# Substitutions in a nanobody against a caspase family protein

A methionine on one strand of the target, a caspase family protein, offers its flexible, nonpolar side chain to the CDR2 loop of a 113-residue nanobody. All structures here are modelled, and every verdict on binding is a prediction from a computed interface score, not a measurement.

Target sequence: MSDTFALIIGNNSYFEPFNLNNAIFDAQAIKNVFVNLGYDVVEYYDVDIAHIVEVLRVIKEKIKNYKHFILYYAGHGMECRGINYLPAIDCQLQFADEYSLSHQSIGLNEIMKILNENTEM

Starting nanobody: QVQLQESGGGLVQPGGSLRLSCAASGTIVEDNNVGWYRQAPGKERELVASINSNGVKNYAESVEGRFTISRDNVKNTLYLQMNSLKPEDTAMYYCRDQDNESWGQGTQVTVSS

Predicted complex (target, then binder):
Amino acid sequence: MSDTFALIIGNNSYFEPFNLNNAIFDAQAIKNVFVNLGYDVVEYYDVDIAHIVEVLRVIKEKIKNYKHFILYYAGHGMECRGINYLPAIDCQLQFADEYSLSHQSIGLNEIMKILNENTEM
Amino acid sequence: QVQLQESGGGLVQPGGSLRLSCAASGTIVEDNNVGWYRQAPGKERELVASINSNGVKNYAESVEGRFTISRDNVKNTLYLQMNSLKPEDTAMYYCRDQDNESWGQGTQVTVSS
């Protein structure tokens, strides 16, 4: 059993004009590399707002059982006032602001909080 | 009439830095979705970085962590700070106001050893 858990996210299907063509393909290629390295891999494609909480819960549960965590993300990354967000495919990116991003994205700060809580417990 | 004037391009060695400027008139940079695009010879013009009216920034994956978009709302000017430049960054760089569908004339960036 691997000491490493890898989470793979690839998002293409954002609202126009933000749709992407290759993010899922790139994520799948990296997933195959990690599987061949023997990592325990969980993959999500075209993550929407309704499923953000599930992704975060999976991270929280999985990191308890592994020494190392890797996140691979292919998709739009947004930054506002120093905060990095990984927006869901149904985030309104054209008119995004700090409040909509915090509710419609996976925040990198949220992932880091989960990691810190588990290393300090 | 919208006018966008780029400057700051040049020849630089790999690993070097440049800062591009785009002075705007006839439009307000703060109110619009504005950004930088680039076009290398034989390639299509591609988005490099953008900033919307709410201050939300988006970067192409190829420049993430190396380039920074910003604006000076007093000077009505858009900037692109380019660090850790690579030969692949060689291109003509254009300022764009997406809401007015306006382009600048471009400024050449050449990264060569």

Numbering runs sequentially along each chain, not by an antibody scheme. Initially, binder Val56 and Asn58 rest against that methionine, Met78. Binder Asn52 and Asn54 hydrogen-bond to the target's backbone around Ala96, and binder Lys57 pairs backbone to backbone with target Glu79. Each candidate is built on, and compared with, the working design, the best so far.

## Candidate 1

What happens when the binder takes V56I and N58H together?

Prediction: The candidate scores below the starting design, which stays. Val56 nestles among target Met78, Cys80, Ala96, Asp97 and Leu101, and Asn58 also touches Met78. The variant cannot be placed reliably. Larger side chains may crowd this patch, but neither substitution can be blamed alone.

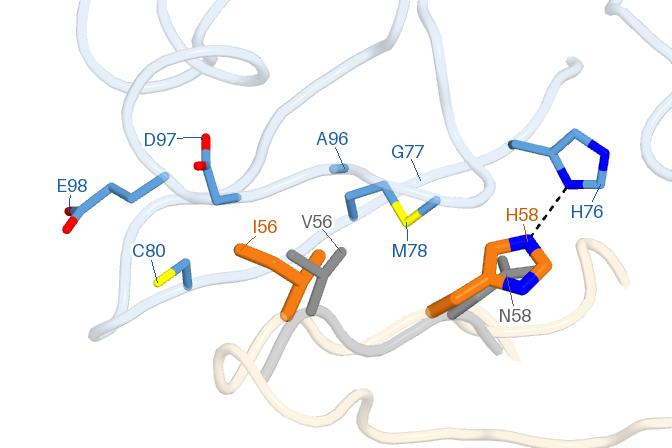
V56I and N58H near target His76, Met78, Cys80 and Asp97, with old side chains gray, new ones orange and target residues blue. Each close-up shows one of several predicted models, with close polar atoms joined by dashes; the discussion ignores those that don't recur across predictions.

## Candidate 2

How do N33L in CDR1 and G55V in CDR2 fare?

Prediction: The pair scores far above the start and becomes the working design. Asn33 has no stable contact, whereas Leu33 lies against target Pro17, Phe18 and Gln94. Gly55 grazes target Glu79, and Val55 only brushes Glu79 and Cys80.

Elsewhere, binder Leu47 reaches Phe18 and binder Asn52 adds bonds to the backbone of target Leu93 and Gln94, while Val56 leaves Ala96. Leucine covering two nonpolar rings is a plausible cause, though the substitutions are not tested separately.

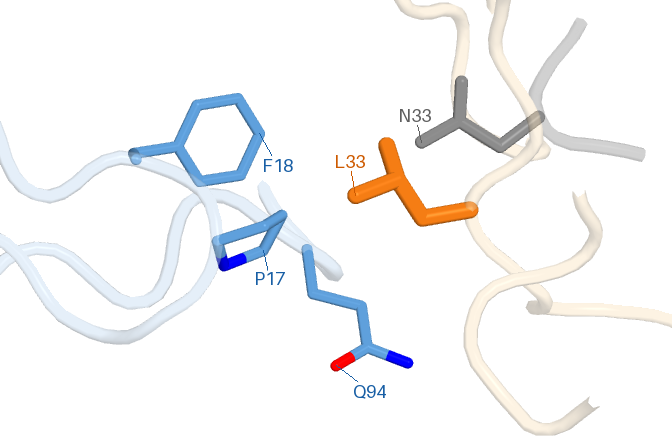
N33L beside target Pro17, Phe18 and Gln94.

## Candidate 3

What does N58L do in CDR2?

Prediction: It is far inferior by the score and is dropped. In the working design, Asn58 touches target Phe18 and Met78 and hydrogen-bonds to His76 and the Gly77 backbone. Leucine keeps the packing but can form neither bond, which probably explains the loss. Binder Leu33 and Gln98 also part from target Pro17.

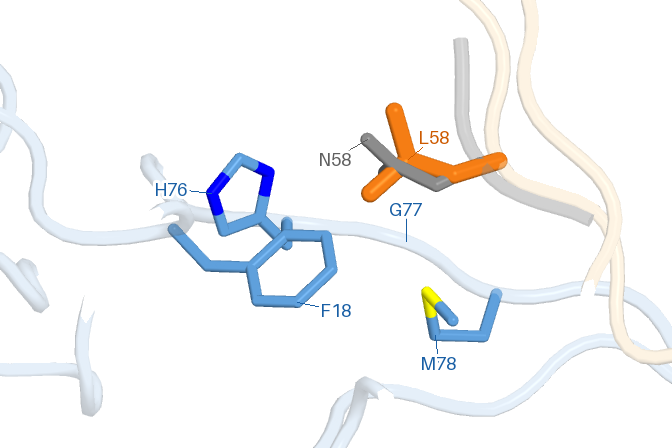
N58L among target Phe18, His76, Gly77 and Met78.

## Candidate 4

Where do D31Y in CDR1 and K57H in CDR2 leave the score?

Prediction: The candidate scores far below the working design. Beforehand, Asp31 has no lasting contact and Lys57 holds the backbone of target Glu79. No trustworthy arrangement emerges afterwards, so contacts cannot show which substitution is responsible.

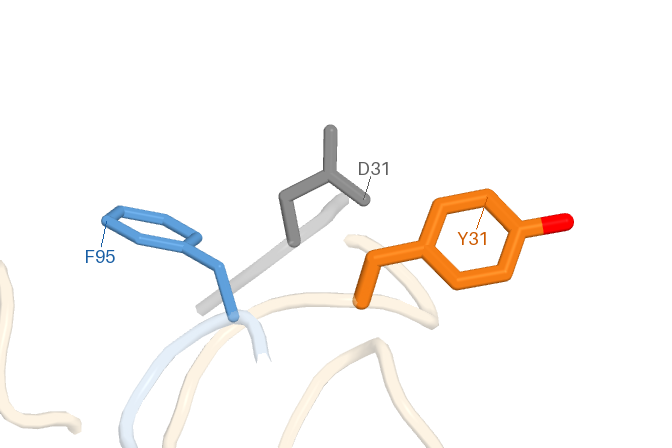
D31Y near target Phe95, with the variant laid onto the earlier design's pose.

## Candidate 5

What follows from S50F in CDR2?

Prediction: By the score it is inferior, so serine stays. Ser50 only skims target Phe18, while phenylalanine presses against both Phe18 and Met78. Binder Asp31 and Val56 gain contacts too. However, binder Leu47 and Asn58 lose Phe18, and Gln98 loses target Pro17, suggesting that the ring displaces useful neighbours.

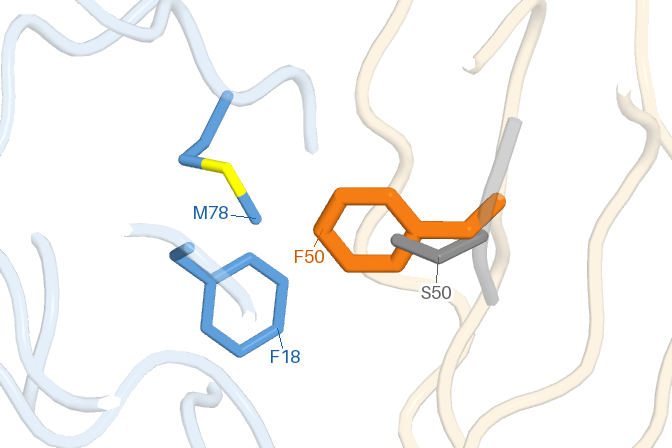
S50F beside target Phe18 and Met78.

## Candidate 6

How does the binder respond to K57P?

Prediction: It scores far below the working design. Lys57 shares a backbone hydrogen bond with target Glu79, and the proline variant has no dependable placement. Proline lacks a backbone NH and restricts the chain's shape, so it may disrupt pairing with this target strand.

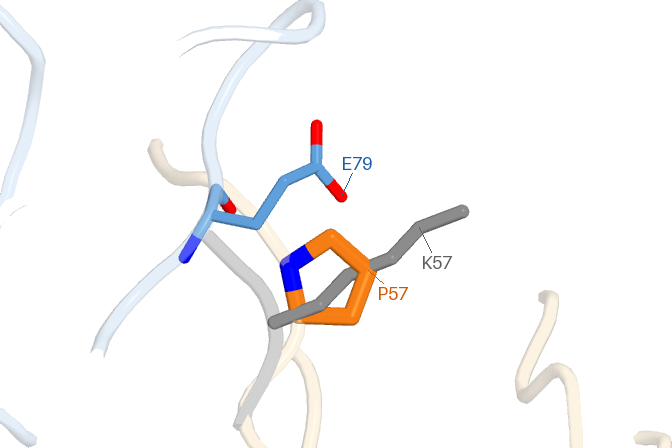
K57P near target Glu79, with the variant overlaid on the earlier design's pose.

## Candidate 7

What is the effect of N52T in CDR2?

Prediction: The score marks it as far inferior, and Asn52 remains. Asparagine bonds to the backbone of target Leu93, Gln94 and Ala96; with threonine, the modelled complex is uncertain. A shorter side chain bearing one hydroxyl probably cannot reproduce the amide's network.

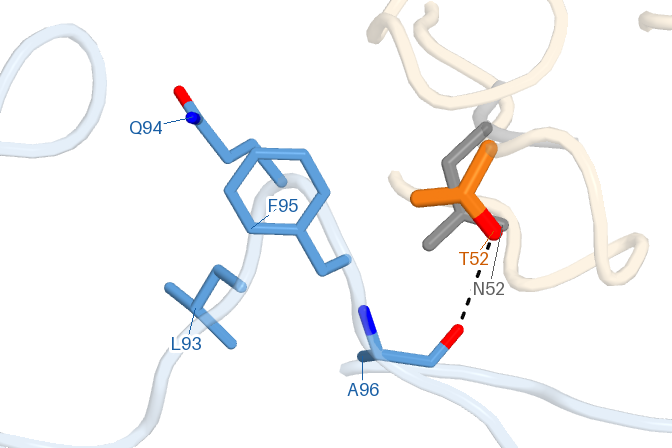
N52T beside target Leu93, Gln94, Phe95 and Ala96.

## Candidate 8

What comes of S50W with N54Y, both in CDR2?

Prediction: Together they score far below the working design. Trp50 keeps no steady contact, not even serine's light touch on target Phe18. Tyr54 rests on target Phe95 and Asp97 but forfeits asparagine's bonds to the Phe95 and Ala96 backbone.

New bonds form to target Gln94, while packing on Pro17 and Phe18 thins. Both added bulk and the lost backbone bonds may contribute.

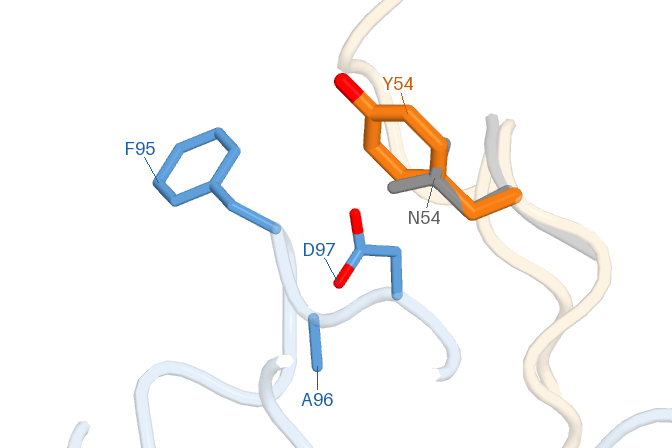
N54Y beside target Phe95, Ala96 and Asp97.

## Candidate 9

How does N52Q compare?

Prediction: This candidate is far inferior by the score and is set aside. Glutamine retains the amide that Asn52 presents to target Leu93, Gln94 and Ala96, yet no convincing complex results. One extra methylene may put that amide out of register with the loop's backbone.

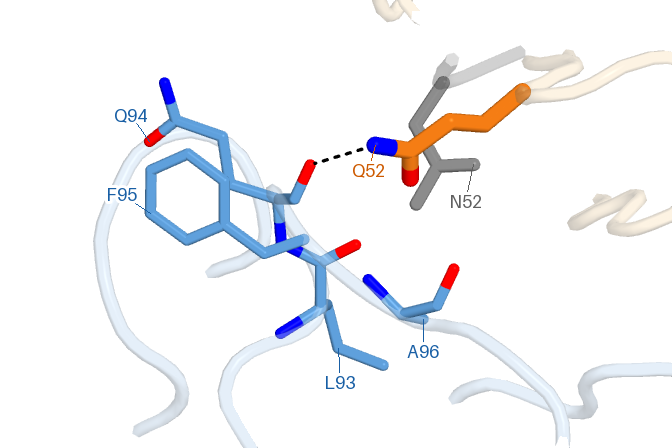
N52Q next to target Leu93, Gln94, Phe95 and Ala96.

## Candidate 10

What if L33V accompanies N58M?

Prediction: The combination scores below the working design. Val33 loses target Pro17 and Phe18 and only grazes Gln94. Met58 fits against target Phe18, His76 and Met78 without asparagine's hydrogen bonds. Binder Asn52 and Asn54 also lose their respective bonds to Leu93 and Phe95. Either substitution could account for the decline.

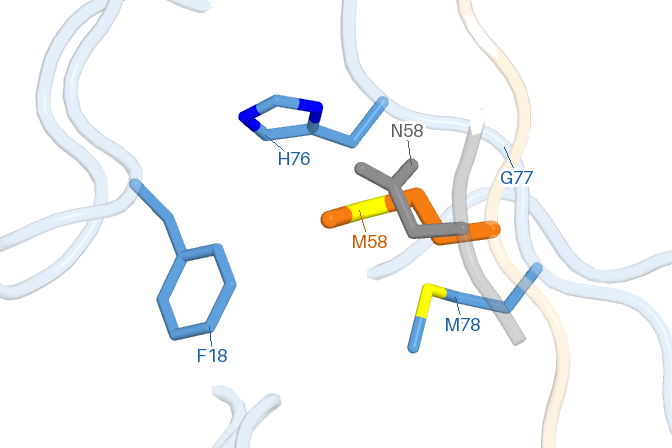
N58M among target Phe18, His76, Gly77 and Met78.

## Candidate 11

How does L33M fare alone?

Prediction: Methionine is inferior to leucine by the score, so Leu33 stays. It keeps target Phe18 but misses Pro17 and Gln94. Binder Leu47 also leaves Phe18, and the bonds to target Leu93 and Phe95 disappear. Leucine's branched shape appears to matter, beyond being nonpolar.

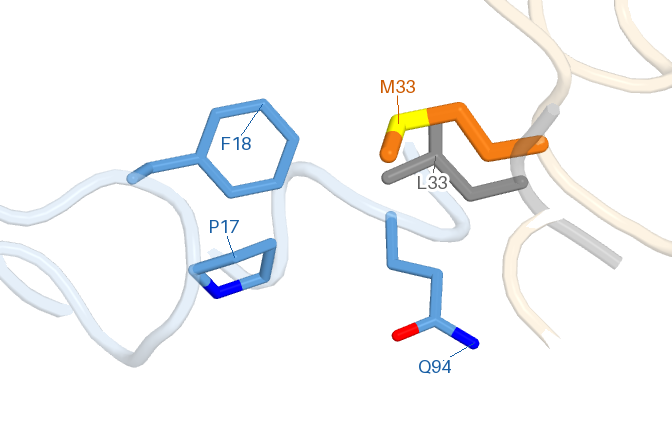
L33M beside target Pro17, Phe18 and Gln94.

## Candidate 12

What does N52Y bring?

Prediction: It scores far below the working design. Where Asn52 bonds to the target loop's backbone, the tyrosine variant yields no reliable geometry. The ring may be too large, and the threonine and glutamine results likewise suggest a need for asparagine's particular reach and bonding.

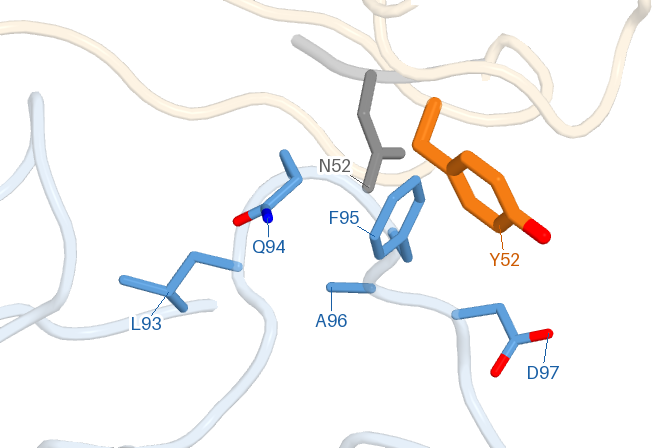
N52Y alongside the target loop from Leu93 to Asp97.

## Candidate 13

What happens with N58K?

Prediction: The score places it far below the working design. Lysine still bonds to target His76 and touches Met78, but gives up Gly77 and Phe18. Binder Leu33 and Leu47 lose packing too. Leucine, methionine and lysine all miss the Gly77 backbone bond, which may be part of asparagine's advantage.

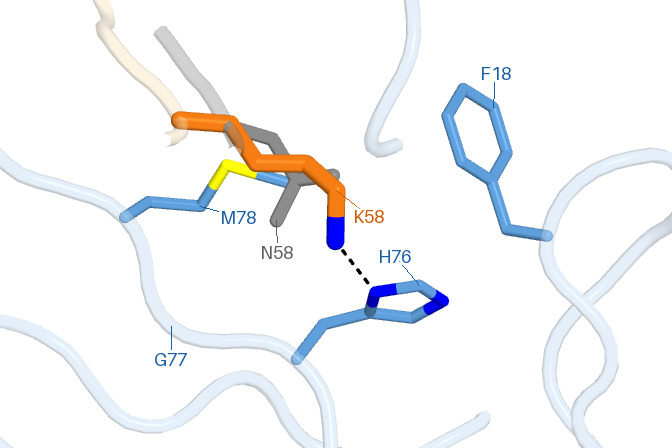
N58K among target Phe18, His76, Gly77 and Met78.

## Candidate 14

How do D31F and L33V behave together in CDR1?

Prediction: They are far inferior by the score, and neither is kept. Unlike Asp31, Phe31 makes a backbone hydrogen bond with target Gln94. Val33 touches target Phe18 and Gln94 but not Pro17, and binder Leu47 and Asn58 lose Phe18. Valine may be too short, although its effect is not isolated.

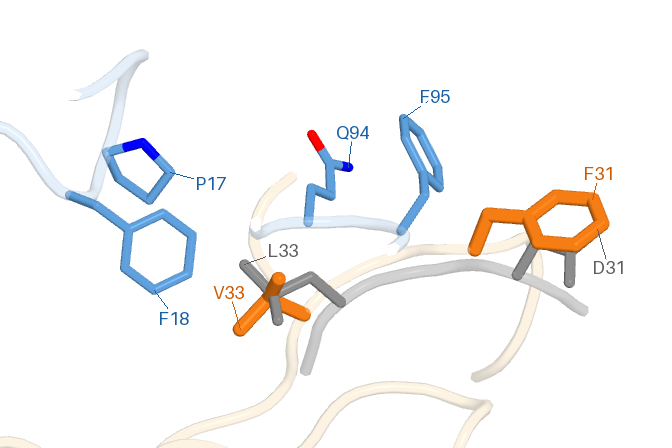
D31F and L33V near target Pro17, Phe18, Gln94 and Phe95.

## Candidate 15

What is the result of K57R?

Prediction: It scores above the working design and replaces it. Arginine preserves lysine's backbone bond to target Glu79 and adds a salt bridge to that same residue. Both side chains are positive, so the gain probably reflects the reach and broad bonding edge of arginine's guanidinium group.

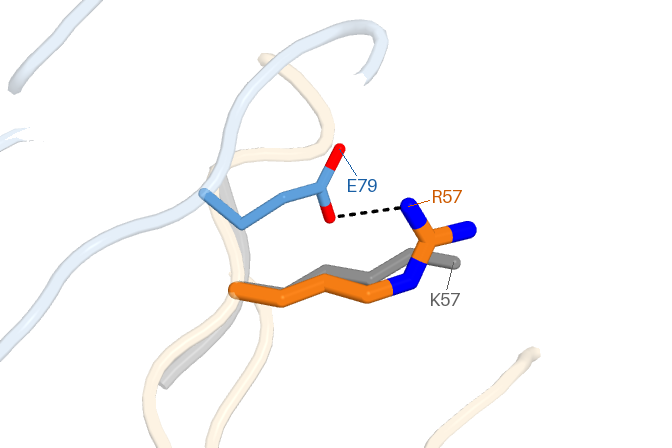
K57R beside target Glu79.

## Candidate 16

What does Q98I do in CDR3?

Prediction: Superior by the score, it is carried forward. Glutamine and isoleucine both lie against target Pro17, so the contacts alone do not explain the gain. A nonpolar side chain may simply suit the proline ring better than an amide does.

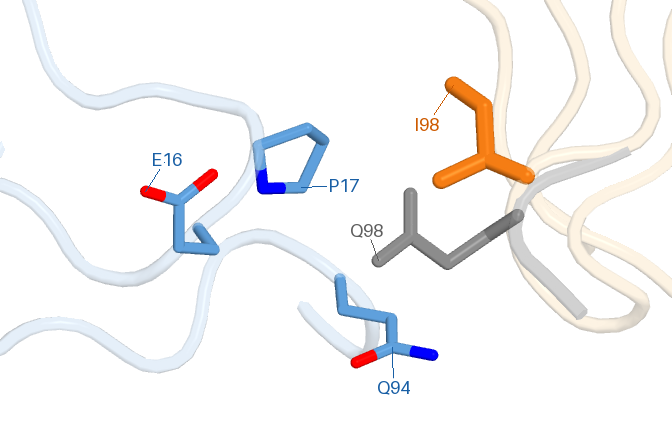
Q98I near target Glu16, Pro17 and Gln94.

## What the target wants from a binder

The best design is candidate 16, which carries N33L, G55V, K57R and Q98I. It scores far above the start, and its interface is predicted with confidence.

Final nanobody: QVQLQESGGGLVQPGGSLRLSCAASGTIVEDNLVGWYRQAPGKERELVASINSNVVRNYAESVEGRFTISRDNVKNTLYLQMNSLKPEDTAMYYCRDIDNESWGQGTQVTVSS

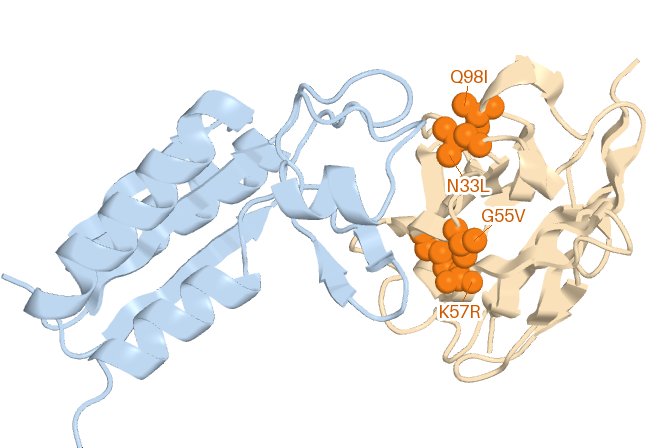
The whole final complex, with the target pale blue, the binder pale orange and side chains that differ from the start as orange spheres.

The predictions favor asparagines in CDR2 that bond to the target's backbone: binder Asn52 to Leu93, Gln94 and Ala96, and Asn58 to Gly77, with a further bond to His76. Asn54 serves target Phe95 and Ala96 similarly, though it is never changed alone. Along the target strand, they favor a compact nonpolar Val56 against Met78 and Cys80, and Arg57 engaging Glu79 through both backbone and charge.

Target Pro17 and Phe18 are best matched by branched aliphatic side chains, here binder Leu33, Leu47 and Ile98. The predictions argue against aromatic bulk at binder position 50, proline at 57, and the tested replacements for Leu33, Asn52 and Asn58. Added packing scores poorly here when it costs existing hydrogen bonds or a neighbour's contacts.